Designing a helical minibinder against a CBS domain protein

An exposed hydrophobic surface bordered by charges poses a double problem: a binder must cover the nonpolar atoms closely while leaving the charged groups with water or a partner. The target here, a CBS domain-containing protein from Gammaproteobacteria, offers such a surface along its helices. All structures and outcomes are computed predictions, with no experimental confirmation.

Target: MRVGEFCNREVVMMPSDESVKVAAELMRSKHVGDIVLVEERHGKRIPVGIISDRDLVVEVMVPGLIPKDLAASDIVTRSLLVIHENDSMFDALYLMREKAIRRLPVVDSENTLVGIITLDDITDLLAEMLGNVADVVERQRELEIRHRP

Starting binder: SSFSFNFGGGLTPEMMRYIFKLMGMVIEVLEDEELTDEEREELEELEEAVENIDPDDYEEILKILKKLLKLLERNRRRRRQ

Predicted starting complex, target first:
């Protein structure tokens, strides 16, 4: 299954040069813990970072910095990892495990933001697949019993 | 009947490979999660069961699938709430 087929297309995002205060306000109003940071290039939104509520605590509150004086890009501490929309669920899971991350922006061949996928999205799909497979196995077990008088 | 086509009564070899791959993926996901001590012990038992499974034993395959699903659902519910 391709990541682009099951990723969340409604991504909470903001310009990377916008303030940390705006990021916090957006997290509150949209009820999310993460914001994708973007830059616009030729009418396309290019993901360049992710800022989390943990980043606000660790990088802003603890050091005593003033949120309105900081751009979100100023406090991003890790290089952005993305996944391509044509990559598999396996590729996304492998990357999340290898890099110890739980979400990835999804991009097209031009690196334009398409969506976001999370570990929770992958586990939801795995649970559905397990249930479906269990039903298939159960059905086959029942058929075998009935066809062996 | 053909050994490769009739996996204990009707599952194809391709479906069985899919089932084992799916089990492996779920185990890998759960290995990286924060599990209770009870859940981690359960996962270790399931991992051993998959390694020793008789592919013709639909009862055991079904038992493992249901236990993996239950464990995955408990973990998902905890993280969502």

The binder has 81 residues and engages mainly through its first and third helices; every higher residue number below belongs to the target. Each mutant is made from the reference, the best design so far.

The first change is p.Glu28Phe, in helix 1, where the glutamate forms a salt bridge with target Arg97. The mutant looks like a better predicted binder than the reference and replaces it. The ring lies against Phe90, Leu93, Tyr94 and Arg97, the backbone hydrogen-bonds to Arg97, and binder Glu31 takes over the salt bridge. The gain probably comes from covering a nonpolar patch while keeping the arginine paired.

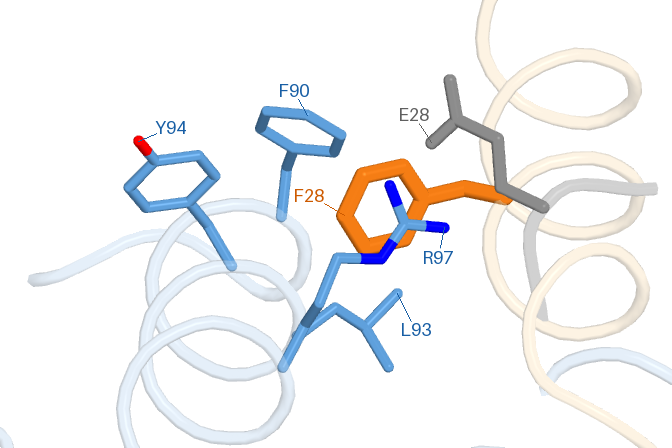
The p.Glu28Phe site, with the old side chain gray, the new one orange, and target Phe90, Leu93, Tyr94 and Arg97 blue. Dashes in these pictures mark polar contacts in a single prediction; the text follows the consensus of the predictions, so the two can differ.

Next come p.Tyr58Trp, p.Leu65Ile and p.Leu68Met, in helix 3. Tyr58 contacts Gln140, Arg141 and Glu144, Leu65 meets Val133 and Ala134, and Leu68 grazes Leu130. Predicted binding strength seems far lower than for the reference. Trp58 trades Glu144 for Val137, Ile65 adds Leu130, and Met68 stays marginal. Binder Leu11 and Leu22 lose contacts, suggesting that the new shapes disturb the fit elsewhere.

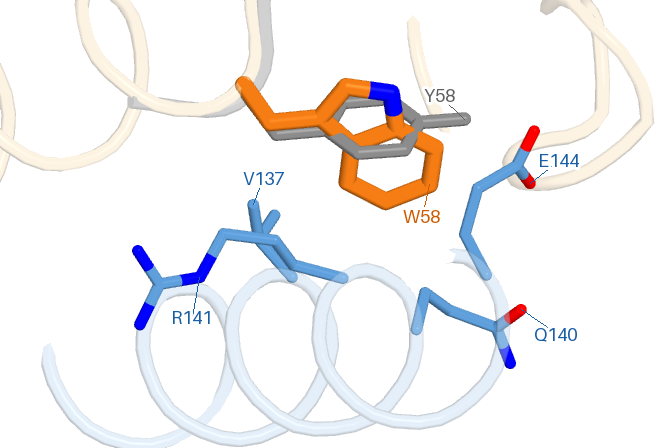
The p.Tyr58Trp site with target Val137, Gln140, Arg141 and Glu144.

The changes p.Leu11Asn, p.Tyr58Gln and p.Leu69Asp replace a loop leucine touching Gln140, the same tyrosine, and a leucine covering Ala127 and Leu130. Computed affinity decreases sharply. Asn11 only brushes Gln140, Gln58 hydrogen-bonds to the Arg141 backbone, and Asp69 retains only Leu130. A carboxylate against leucine is a plausible cost, though it is not isolated.

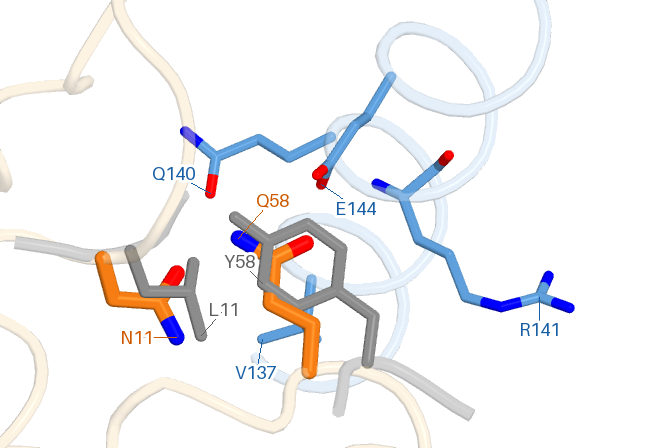
The p.Tyr58Gln and p.Leu11Asn sites with target Val137, Gln140, Arg141 and Glu144.

In p.Leu11Ala, p.Leu22Trp and p.Phe28Leu, the original residues touch Gln140, the Met129/Leu130/Val133 cluster and the Phe90 patch, respectively. This looks like a much worse predicted binder. No reliable arrangement of the complex emerges, so crowding by tryptophan and lost coverage at position 28 remain guesses.

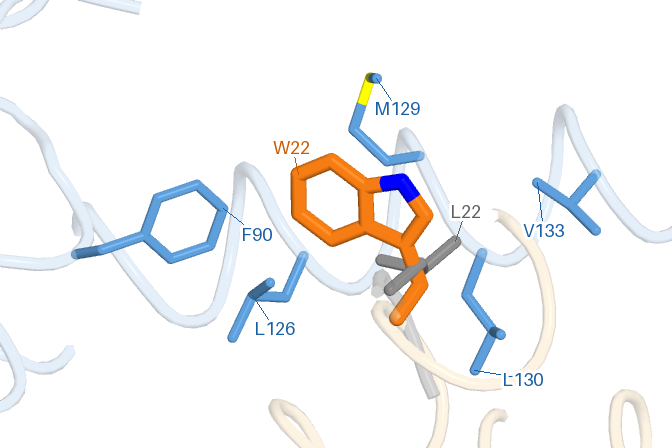
The p.Leu22Trp site with target Phe90, Leu126, Met129, Leu130 and Val133.

Alone, p.Tyr58Leu removes the ring beside Gln140, Arg141 and Glu144. Modelled binding strength seems level with the reference, which stays. Leucine keeps the first two partners and reaches Val137, so an aromatic ring appears unnecessary here.

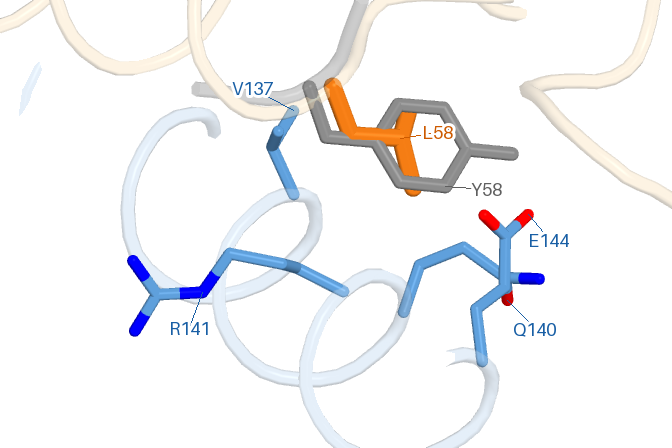
The p.Tyr58Leu site with target Val137, Gln140, Arg141 and Glu144.

Among p.Gly24Gln, p.Asp32Gly and p.Glu60Ala, only the aspartate starts with a steady partner, forming a salt bridge with Arg97. Predicted affinity increases, and all three changes enter the reference. None of the new residues holds a target contact, although binder Arg80 pairs with Asp124. The contacts do not explain the gain well; helix stability or reduced negative charge might contribute.

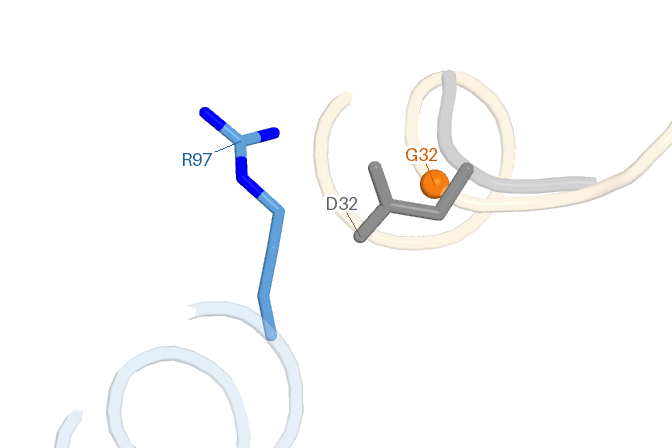
The p.Asp32Gly site with target Arg97.

The next mutant carries p.Met15Phe, p.Met25Leu and p.Arg79Trp. Met15 touches Val133 and Val136, while Met25 spans Met89, Phe90, Leu93 and Leu126. Arg79 pairs with Asp120 and hydrogen-bonds to Thr123, but sits near the like-charged Arg102. The mutant looks neither better nor worse in prediction and is set aside. Phe15 keeps both valines, Leu25 retains Phe90 and Leu126, and Trp79 rests on Thr123. Relieved repulsion may offset the lost contacts.

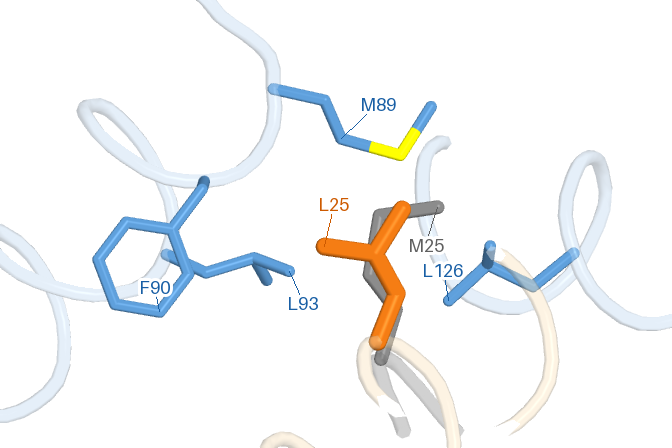
The p.Met25Leu site with target Met89, Phe90, Leu93 and Leu126.

With p.Lys66Arg, the residue replaced scarcely reaches Glu138. Computed binding strength seems unchanged, and the reference stands. Arginine forms a salt bridge with Glu138, but an exposed ion pair probably gains little over hydration.

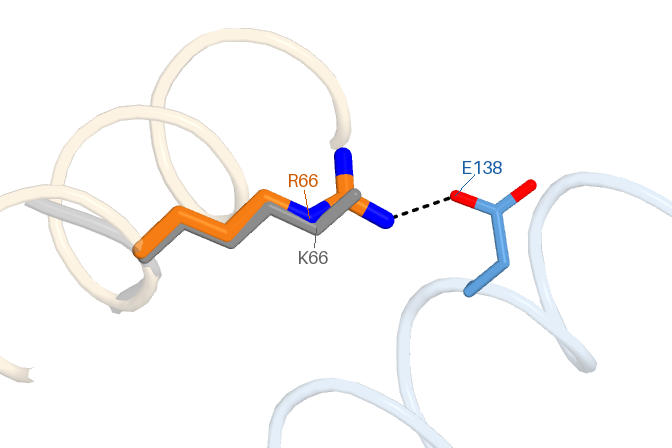
The p.Lys66Arg site with target Glu138.

The change p.Arg76Thr replaces an arginine that lies along Thr123 and pairs with Asp124. Predicted affinity is maintained, and the reference is kept. Threonine hardly reaches either residue, suggesting that this salt bridge is dispensable, perhaps because binder Arg80 also serves Asp124.

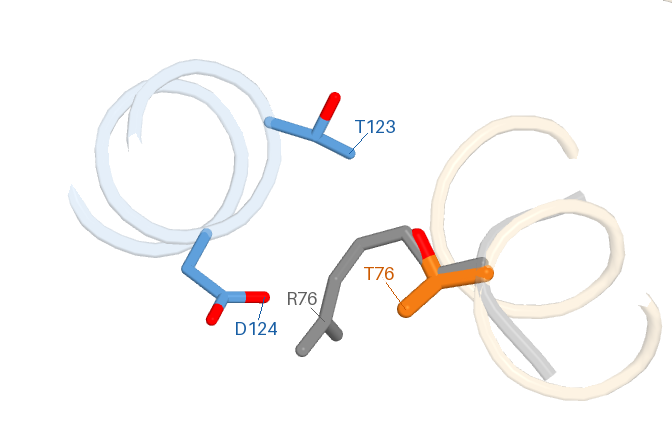
The p.Arg76Thr site with target Thr123 and Asp124.

Together, p.Met25Ala, p.Leu72Met and p.Arg80Leu alter the methionine spanning Met89 to Leu126, a leucine against Thr123, Leu126 and Ala127, and that other partner of Asp124. The result looks like a far worse binder in the model. Met72 preserves its contacts, but Ala25 keeps only Phe90 and Leu80 has no steady partner. A hydrophobic gap and the lost ion pair could both contribute.

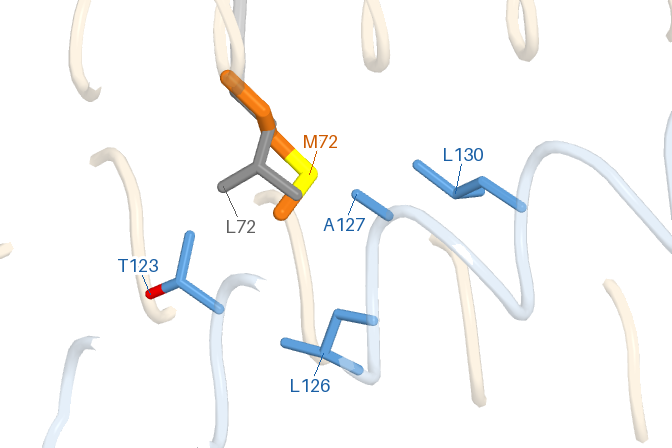
The p.Leu72Met site with target Thr123, Leu126, Ala127 and Leu130.

Next are p.Met15Leu, p.Tyr18Ser and p.Glu59Leu. Met15 covers Val133 and Val136, Tyr18 covers Met129 and Val133, and Glu59 pairs with Arg141. Predicted binding strength seems far lower, and the binder cannot be placed with confidence. Serine may leave nonpolar surface bare, while leucine at 59 cannot balance the arginine's charge.

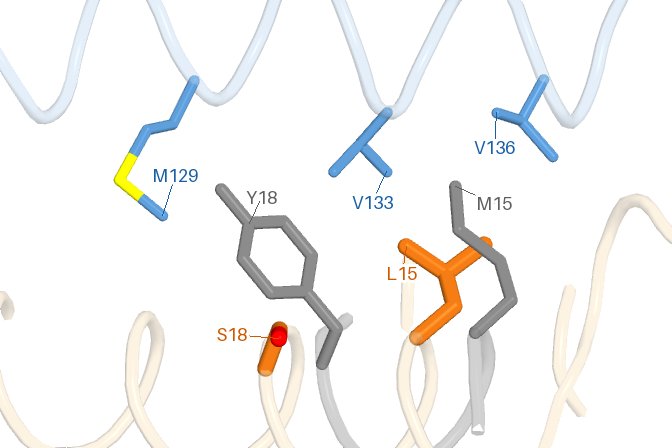
The p.Met15Leu and p.Tyr18Ser sites with target Met129, Val133 and Val136.

The single change p.Val26Met lengthens a helix 1 side chain seated against Leu126 and Leu130. Expected affinity drops steeply. Methionine adds Ala127, but binder Leu72 loses Leu126 and Ala127, and Met25 loses Met89. Despite new contacts elsewhere, the longer chain apparently displaces its neighbors from an already filled space.

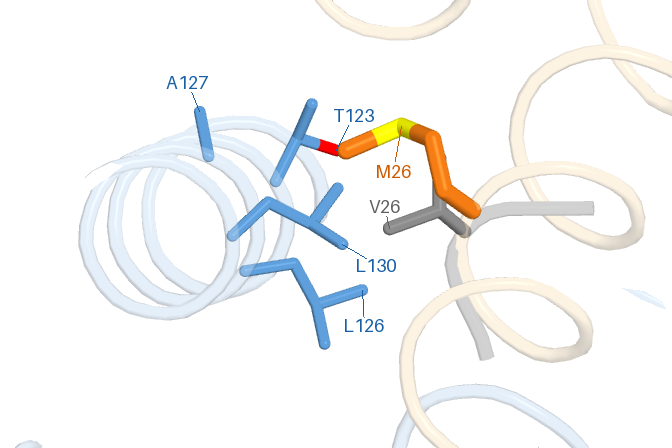
The p.Val26Met site with target Thr123, Leu126, Ala127 and Leu130.

Now p.Gly10Ile and p.Ile19Phe accompany p.Arg76Thr. Gly10 skims Gln140, Ile19 touches Val133, and Arg76 pairs with Asp124. This looks like a worse predicted binder. Ile10 and Thr76 make little contact; Phe19 adds Val137, while binder Tyr18 loses Met129 and Val133, and Met15 loses Val136. Since Thr76 is neutral alone, suspicion falls on the other changes, perhaps the ring crowding helix 1.

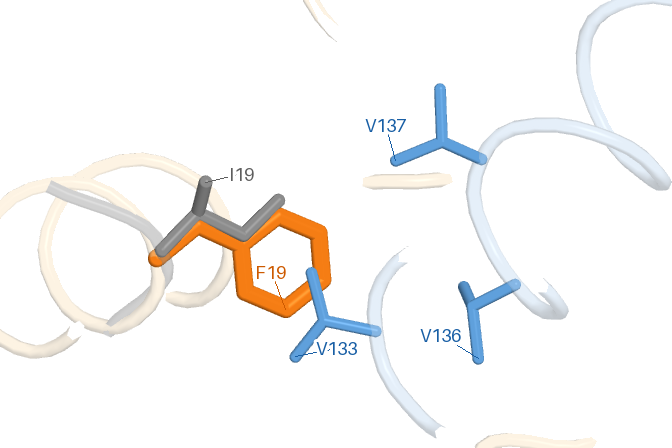
The p.Ile19Phe site with target Val133, Val136 and Val137.

The combination p.Val26Phe, p.Leu72Ile and p.Arg79Glu changes two residues sharing Leu126, plus the partner of Asp120. Modelled binding strength seems much lower, with no dependable binding geometry. Excess bulk at 26 would fit the methionine result, though glutamate near Asp120 could also hurt.

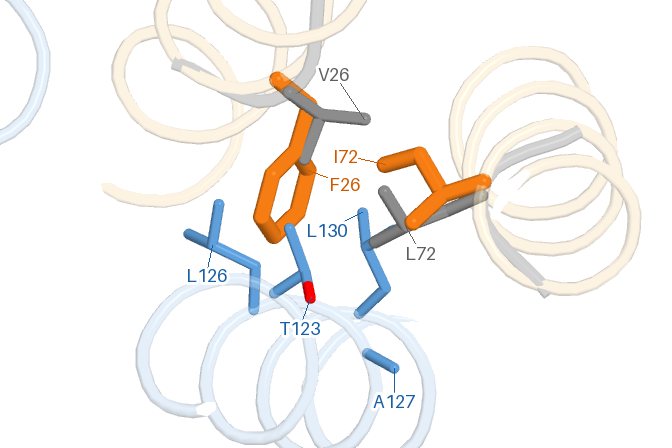
The p.Val26Phe and p.Leu72Ile sites, laid onto the reference pose, with target Thr123, Leu126, Ala127 and Leu130.

By itself, p.Leu65Ser shortens a residue touching Val133 and Ala134. Computed affinity holds steady, and the reference remains. Serine contacts Leu130 instead. The contacts do not explain this tolerance, but neighboring residues may cover the surface adequately.

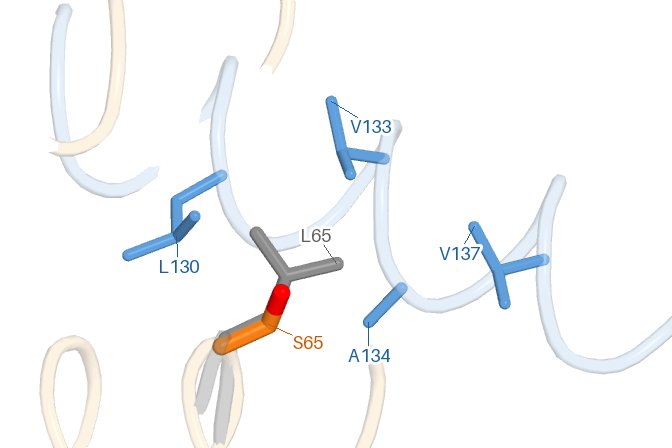
The p.Leu65Ser site with target Leu130, Val133, Ala134 and Val137.

In p.Val29Met, p.Glu31Trp and p.Leu65Met, the valine touches Leu93, the glutamate pairs with Arg97, and the leucine meets Val133 and Ala134. The mutant looks like a worse binder by prediction. Met29 extends to Leu119, Thr123 and Leu126, and Met65 adds Leu130, but Trp31 finds no lasting partner and binder Met25 loses Leu93. Crowding or the lost salt bridge may outweigh the additions.

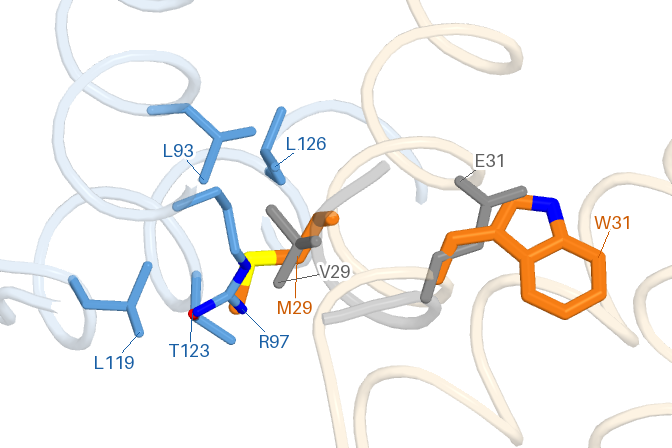
The p.Val29Met and p.Glu31Trp sites with target Leu93, Arg97, Leu119, Thr123 and Leu126.

The changes p.Phe28Lys, p.Glu59Gln and p.Lys66Val remove the ring on the Phe90 patch, the charge paired with Arg141, and a faint contact with Glu138. Predicted binding strength seems far lower, and no trustworthy complex results. Lysine would put positive charge beside Arg97 and a nonpolar patch, a likely but unisolated penalty.

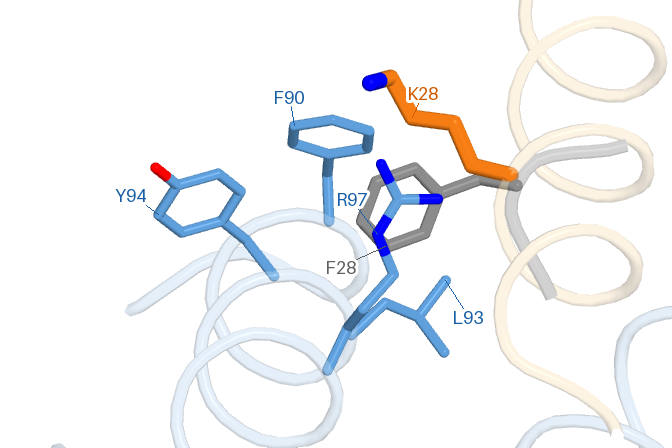
The p.Phe28Lys site, laid onto the reference pose, with target Phe90, Leu93, Tyr94 and Arg97.

The set p.Phe28Leu, p.Glu31Ala and p.Arg76Lys alters that ring and the salt bridge partners of Arg97 and Asp124. Computed affinity decreases greatly. Lys76 keeps its ion pair, but Leu28 retains only Arg97 and Ala31 has no steady contact. The binder shifts, drawing Tyr18 and Ile19 off Val133 as its N-terminal phenylalanines move in. Positions 28 and 31 may together anchor helix 1.

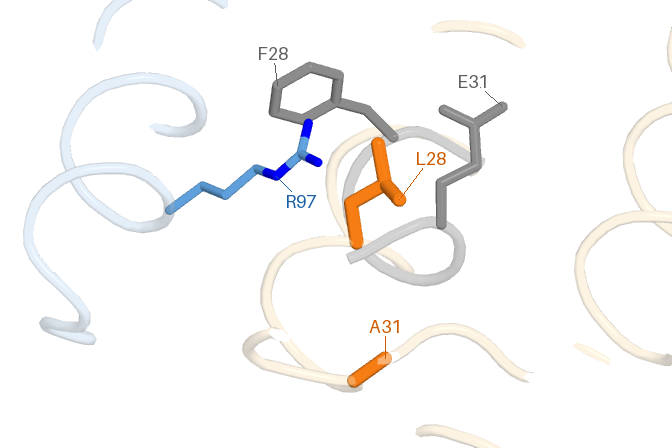
The p.Phe28Leu and p.Glu31Ala sites with target Arg97, the old binder laid onto the new pose.

The best design carries p.Gly24Gln, p.Glu28Phe, p.Asp32Gly and p.Glu60Ala. It is predicted to bind better than the start, through a confidently modelled interface.

Final binder: SSFSFNFGGGLTPEMMRYIFKLMQMVIFVLEGEELTDEEREELEELEEAVENIDPDDYEAILKILKKLLKLLERNRRRRRQ

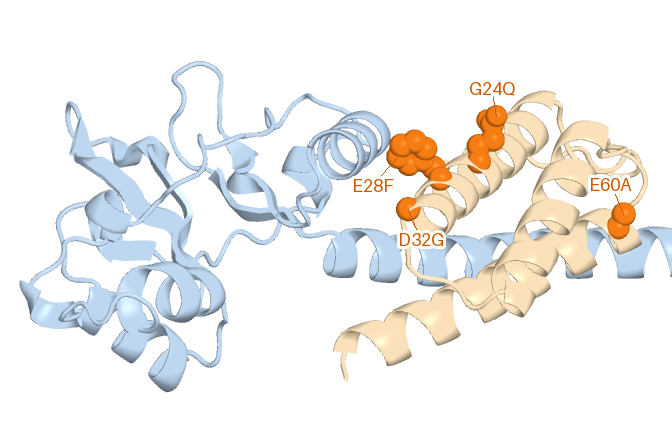
The final complex, with the target pale blue, the binder pale orange, and side chains differing from the start as orange spheres.

The predictions favor close hydrophobic coverage without crowding. The clearest preferences are binder Phe28 against target Phe90, Leu93, Tyr94 and Arg97, and compact Val26 against Leu126 and Leu130. Binder Tyr18, Ile19, Leu22, Met25, Leu69 and Leu72 supply much of the remaining nonpolar contact, although the evidence for keeping them comes from combined changes. The same caution applies to the charge pairs of binder Glu31 with Arg97, Glu59 with Arg141, and Arg80 with Asp124. Position 58 accepts leucine, 65 serine, 66 arginine and 76 threonine. The predictions disfavor extra bulk at 26 and, less certainly, losing the ring at 28 or placing charge against the hydrophobic strip.